Interviewer: The target is a lysophospholipase L1-like esterase from Thermotogota.

Target sequence: MNTVVCIGDSITYGRVGVSYFEMLKSEFGGKYRFINSGINGNLSYDVLKRIDGVTSLKPDIAVLLVGTNDVWATYSEKTMKAYIRKNRLPERPSKESYARNFAEILQRLKTASIAHIGVMSLPLITEEPEHILFKRSVEYSELIKKITSQMDLCYIDLNERQRDYLTKNKKSPSSGREVSWEFTLRIIFKHILLRKSWDALSQENGFLLTVDHVHQNSTGAALIKDCASEFLKRL

Starting nanobody sequence: QLQLVESGGGLVQAGGSMRLSCAASGFTDIIIMGWHRQAPGKQRELVAKIFGSITVYDDSVKGRFTISRDNTKNTVYLQMNSLKVEDTAVYYCAAAELRDSYYDLYWGQGTQVTVSS

Designer: All structures and binding outcomes here are computed, and none has been measured.

Interviewer: How should the binder variant with Lys49Glu and Tyr102Arg rank against the starting design, our baseline?

Designer: Far below it in predicted binding. Lys49 hydrogen-bonds to the backbone of target Ile192, and Tyr102 rests against target Asn40. Glutamate cannot replace lysine as a hydrogen-bond donor, which may matter, but the variant's placement is uncertain and either substitution could be responsible.

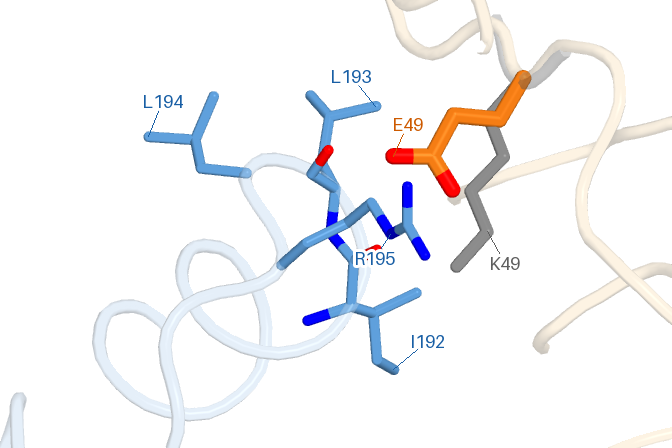
Lys49Glu is overlaid on the baseline pose, with the old side chain gray, the new one orange and target Ile192 through Arg195 blue. Dashes in these pictures mark polar contacts in a single prediction; a bond that most other predictions lack is treated as absent in the text.

Interviewer: Does Leu98Ser with Tyr102Val gain or lose predicted affinity?

Designer: It loses a great deal. Leu98 sits against Ile188 and Phe189 on a target helix. Small, polar serine probably covers that hydrophobic surface poorly, and valine may not reach target Asn40, though the new contacts cannot be reliably modelled.

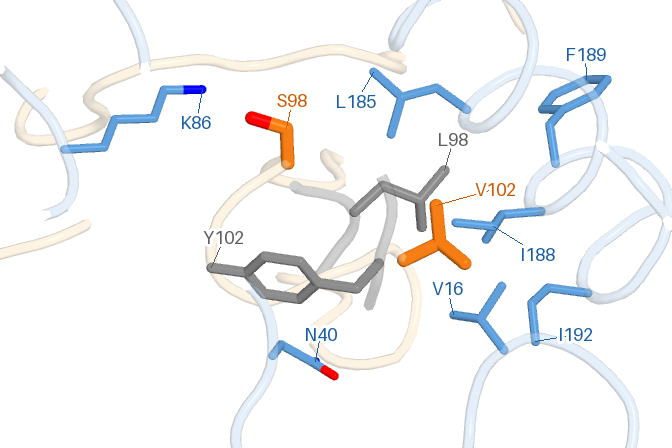
Leu98Ser and Tyr102Val are shown with target Asn40, Ile188 and Phe189.

Interviewer: Are Tyr102Ser and Leu105Glu expected to increase affinity?

Designer: No, a large decrease is expected. Serine removes the ring that meets target Asn40, and glutamate replaces a leucine lying against target Arg15. Opposite charges might seem a good match, but there is no dependable structure to show them pairing.

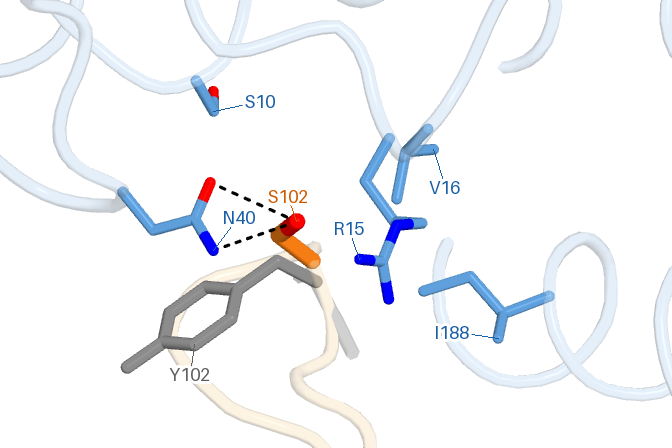
Tyr102Ser is shown with target Arg15, Val16 and Asn40.

Interviewer: With Ile54Asn and Asp100Glu, does the modelled binder hold on any differently?

Designer: Yes, its predicted hold is weaker. Ile54 touches target Leu193, while Asp100 forms a salt bridge with target Lys86 and contacts Trp181. The new arrangement is uncertain, but asparagine may be too polar for its neighbour, and glutamate may carry the charge too far out.

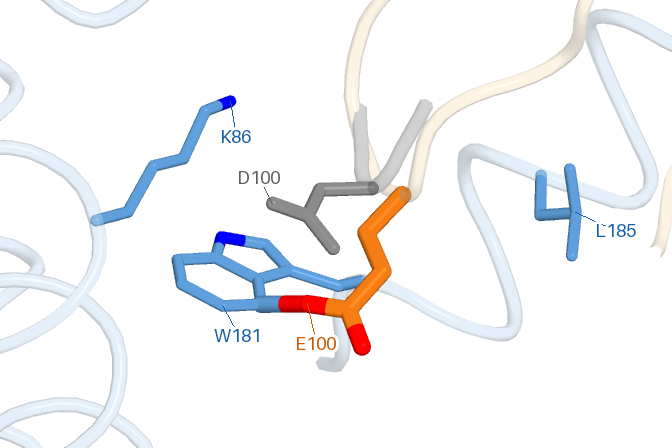
Asp100Glu is shown with target Lys86, Trp181 and Leu185.

Interviewer: Do Val56Ile and Asp104Ile push predicted affinity up or down?

Designer: Sharply down. Val56 lies against target Leu193, and Asp104 only grazes target Arg15 and Asn40. Those contacts do not explain so large a loss, and the variant cannot be placed reliably.

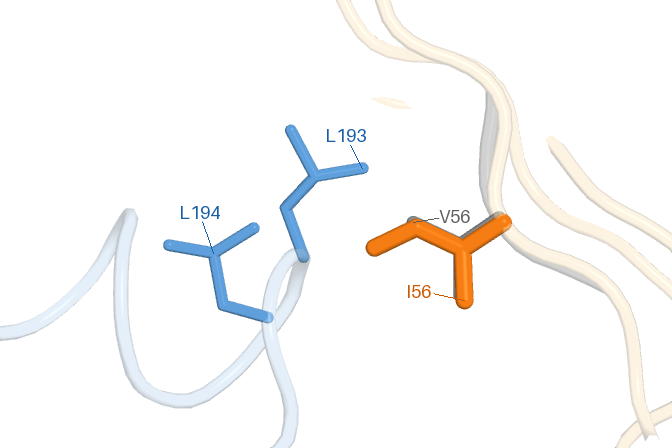
Val56Ile is overlaid on the baseline pose beside target Leu193 and Leu194.

Interviewer: Do Arg99Gly and Asp104Leu strengthen or weaken the modelled complex?

Designer: They are predicted to weaken it greatly. Arg99 merely brushes target Leu185, and the variant's contacts are unresolved. Both trials that make binder Asp104 hydrophobic fare badly, so it may support the shape of the CDR3 loop, although neither isolates it.

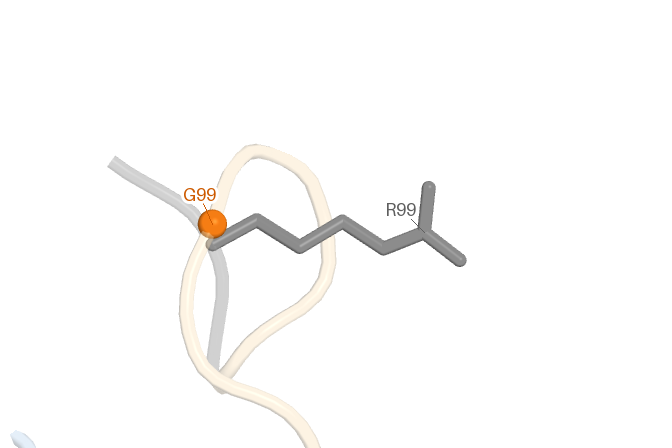
Arg99Gly is overlaid on the baseline pose, with no target residue near enough to draw.

Interviewer: Where should Leu98Trp with Asp100Tyr rank?

Designer: Far below the baseline in predicted binding. Tryptophan may crowd target Ile188 and Phe189, and tyrosine lacks the charge that pairs with target Lys86. I infer this from the old contacts, since the new ones are unclear.

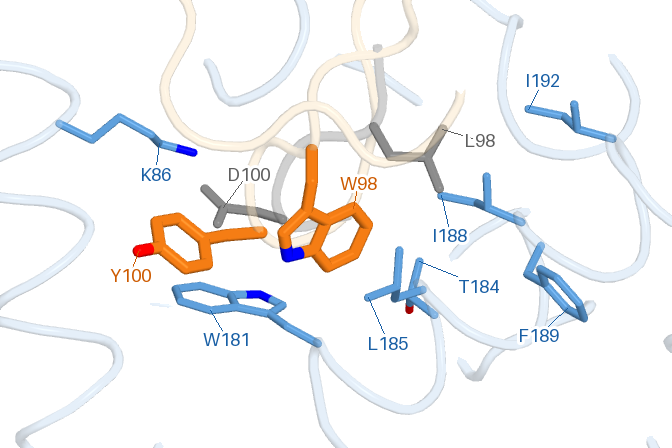
Leu98Trp and Asp100Tyr are shown with target Lys86, Trp181, Ile188 and Phe189.

Interviewer: Is affinity predicted to be gained or lost with Ala96Arg and Tyr103Phe?

Designer: A large loss is predicted. Ala96 sits against target Ile192, where arginine may have no room. Tyr103 spans target Arg15, Val16, Ile188 and Ile192, and phenylalanine keeps its ring but drops the hydroxyl. The effects cannot be separated, and no trustworthy arrangement emerges.

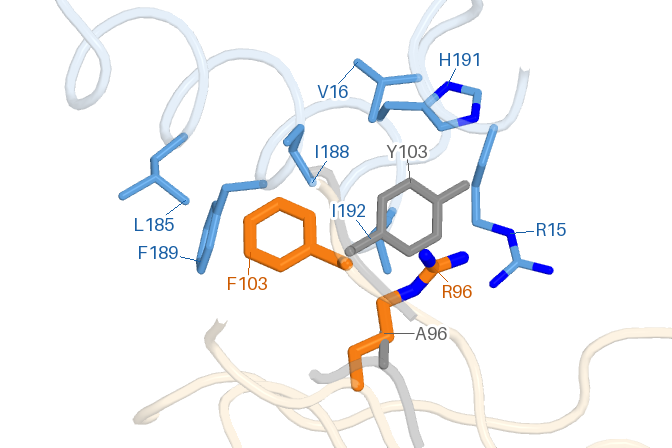
Ala96Arg and Tyr103Phe are overlaid on the baseline pose near target Arg15, Val16, Ile188 and Ile192.

Interviewer: Should we expect Val56Tyr and Asp100Trp to raise affinity?

Designer: No, a steep fall is expected. Tyrosine adds bulk where valine meets target Leu193, and tryptophan cannot keep the salt bridge to target Lys86. The geometry is uncertain, but both aromatic replacements of binder Asp100 accompany large losses.

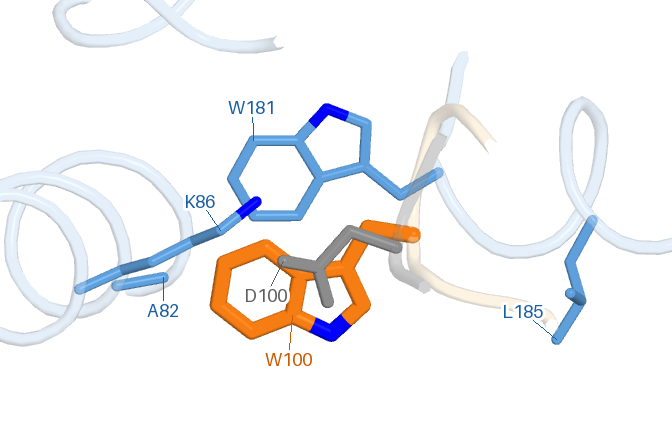
Asp100Trp is shown with target Lys86, Trp181 and Leu185.

Interviewer: If we swap in Phe51Val and Leu98Lys, does the predicted hold change?

Designer: Yes, it is predicted to loosen greatly. Phe51 contacts target Phe189 and Leu193, and valine offers less surface. Lysine would bring a charge against target Ile188 and Phe189, a plausible penalty, though the variant has no reliable placement.

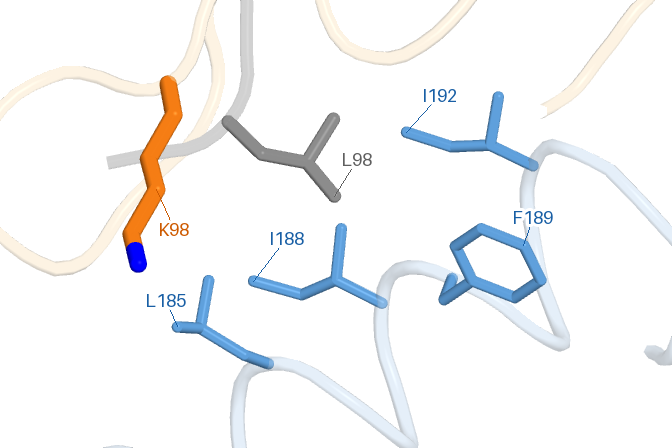
Leu98Lys is overlaid on the baseline pose near target Ile188, Phe189 and Ile192.

Interviewer: Which way do Ser101Arg and Tyr102Asn move computed affinity?

Designer: Neither way, it seems, so the starting design remains the baseline. Ser101 touches target Thr184. Arginine keeps that contact, reaches target Trp72 and Trp181, and hydrogen-bonds to target Asn69 and Tyr83. Asn102 touches target Val16 and hydrogen-bonds to Asn40, while binder Asp100 loses its packing against target Trp181. Losing that and the tyrosine ring may offset the gains.

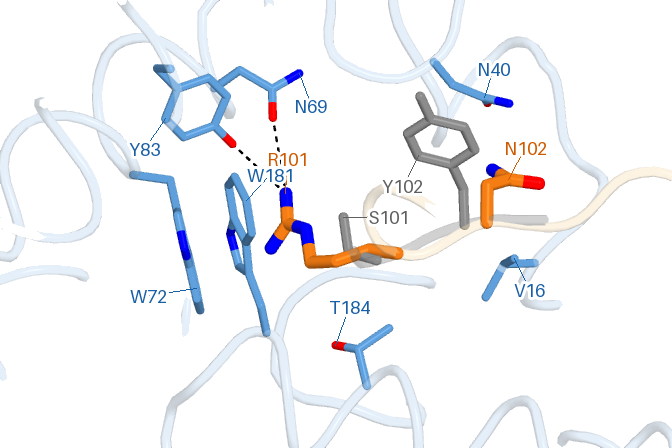
Ser101Arg and Tyr102Asn are shown with target Asn40, Asn69, Trp72, Tyr83 and Trp181.

Interviewer: Do Phe51Gly and Ser101Gly make the modelled complex stronger or weaker?

Designer: Stronger, by prediction, and this becomes the baseline. Gly51 only skims target Phe189 and Leu193, where the ring used to sit, and Gly101 makes faint contact with target Thr184 and nearby residues. The contacts do not explain the gain, though glycine might let the loops settle with less strain.

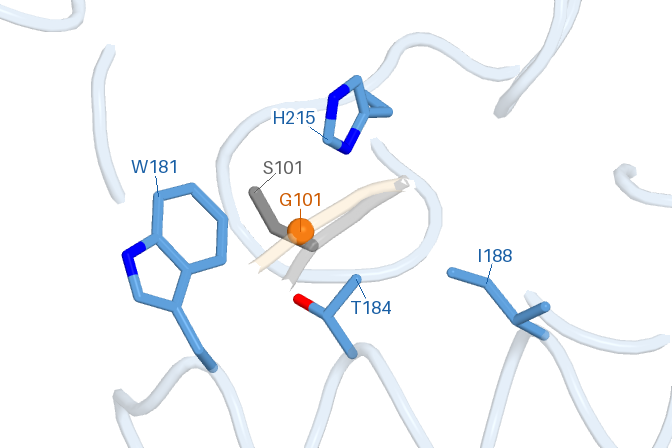
Ser101Gly is shown with target Trp181, Thr184, Ile188 and His215.

Interviewer: How should Ile31Thr with Arg99His rank against this baseline?

Designer: Above it in predicted binding, so both are carried forward. Thr31 touches target Phe189 as isoleucine does, and His99, like arginine, only brushes target Leu185. With the contacts so similar, the reason is unclear.

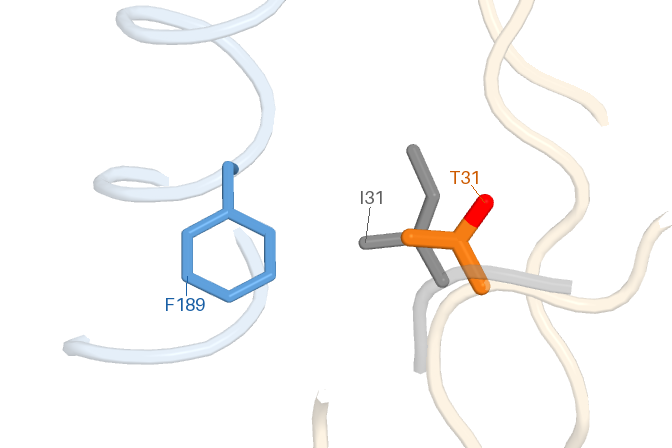
Ile31Thr is shown with target Phe189.

Interviewer: Does Ile32Leu with Tyr102Trp gain or lose predicted affinity?

Designer: It loses heavily. Leu32 meets the same target residues as isoleucine: Phe189, Ile192 and Leu193. Trp102 keeps target Asn40 and adds Lys86. That does not account for the drop, but altered branching or a larger ring may fit less well.

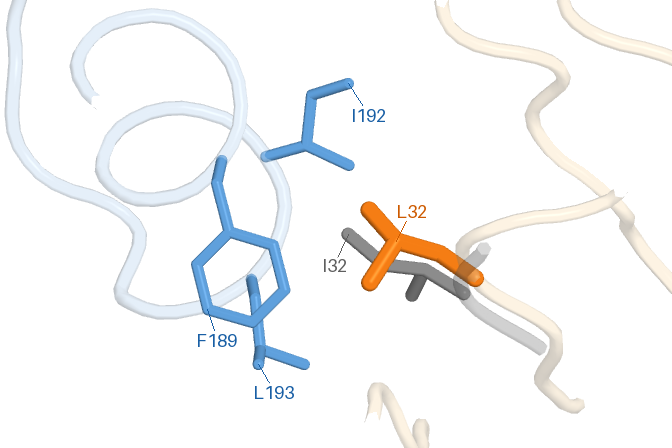
Ile32Leu is shown with target Phe189, Ile192 and Leu193.

Interviewer: Are Asp29Gly and Gly101Arg expected to increase affinity?

Designer: Yes, an increase is expected, and both join the baseline. Neither residue at binder position 29 makes lasting target contact. Arg101 replaces glycine's faint touches with hydrogen bonds to target Asn69 and Tyr83 and packing against Trp72, Trp181 and Thr184. Binder Asp100 regains its salt bridge with target Lys86, and binder Tyr102 adds target Ser10, while binder Thr31 leaves target Phe189.

Arginine plausibly drives the gain, since its long chain and charged tip suit aromatic rings and hydrogen-bond acceptors. Its earlier level result comes without Tyr102, so its benefit may depend on its neighbours.

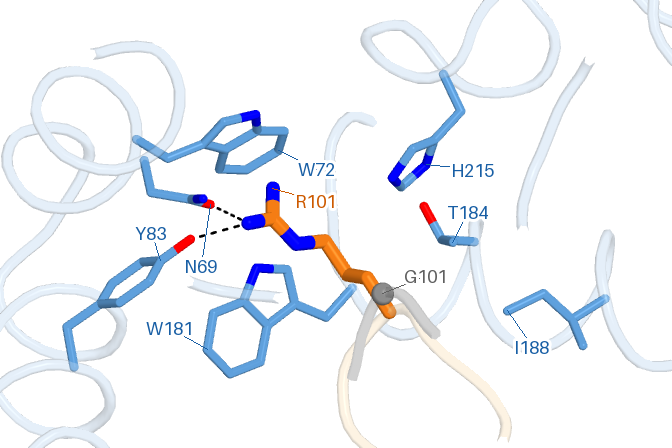
Gly101Arg is shown with target Asn69, Trp72, Tyr83, Trp181 and Thr184.

Interviewer: Do Tyr102Arg and Tyr103Asp strengthen or weaken the modelled complex?

Designer: They are predicted to weaken it severely, and the binder sits differently. In the baseline, Tyr102 contacts target Ser10, Asn40 and Gly41, hydrogen-bonding to the Gly41 backbone, whereas arginine finds no stable partner. Asp103 forms a salt bridge with target Arg15 but gives up tyrosine's broad packing, which the charge pair apparently cannot replace.

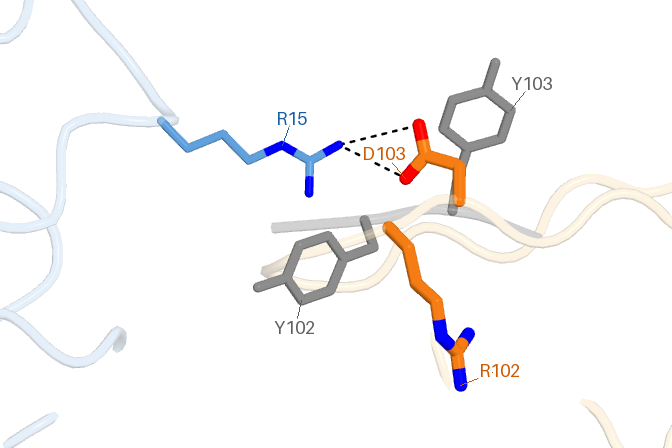
Tyr102Arg and Tyr103Asp are shown near target Arg15, with the baseline binder overlaid on the new pose.

Interviewer: Which design is best overall?

Designer: The one carrying Asp29Gly, Ile31Thr, Phe51Gly, Arg99His and Ser101Arg relative to the start. Its predicted binding is far better, and its interface is modelled with confidence.

Final sequence: QLQLVESGGGLVQAGGSMRLSCAASGFTGITIMGWHRQAPGKQRELVAKIGGSITVYDDSVKGRFTISRDNTKNTVYLQMNSLKVEDTAVYYCAAAELHDRYYDLYWGQGTQVTVSS

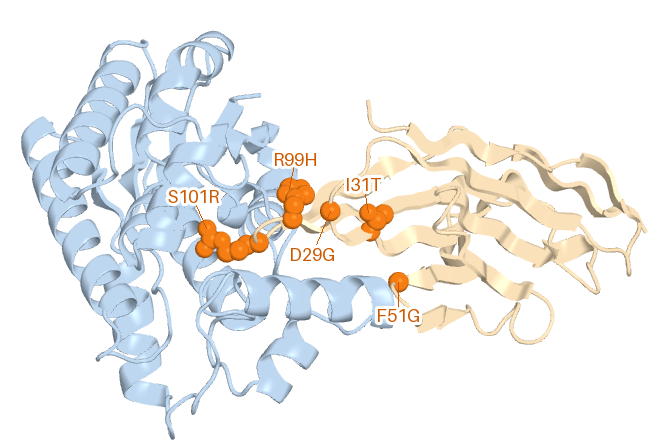
The final complex shows the target in pale blue and the binder in pale orange, with side chains that differ from the start as orange spheres.

Interviewer: What does this target want from a binder?

Designer: The predictions favor aliphatic side chains over the target's hydrophobic helix face of Ile188, Phe189, Ile192 and Leu193, supplied by binder Ile32, Ile54, Val56 and Leu98. Nearby, binder Lys49 bonds to the backbone of target Ile192, and binder Leu46 meets target Arg195.

In CDR3, they favor Asp100 opposite target Lys86, Arg101 reaching target Asn69 and Tyr83, and Tyr102 against target Asn40 and Gly41. Binder Tyr103 links the helix face to target Arg15 and Val16, with binder Leu105 also against Arg15. A ring at binder position 51 appears dispensable.

They disfavor variants with polar, charged or oversized replacements for those aliphatic residues, a reversed charge at 49, aromatics at 100, hydrophobic residues at 104 and most changes to the two tyrosines. Every trial pairs substitutions, so each single-position preference remains an inference.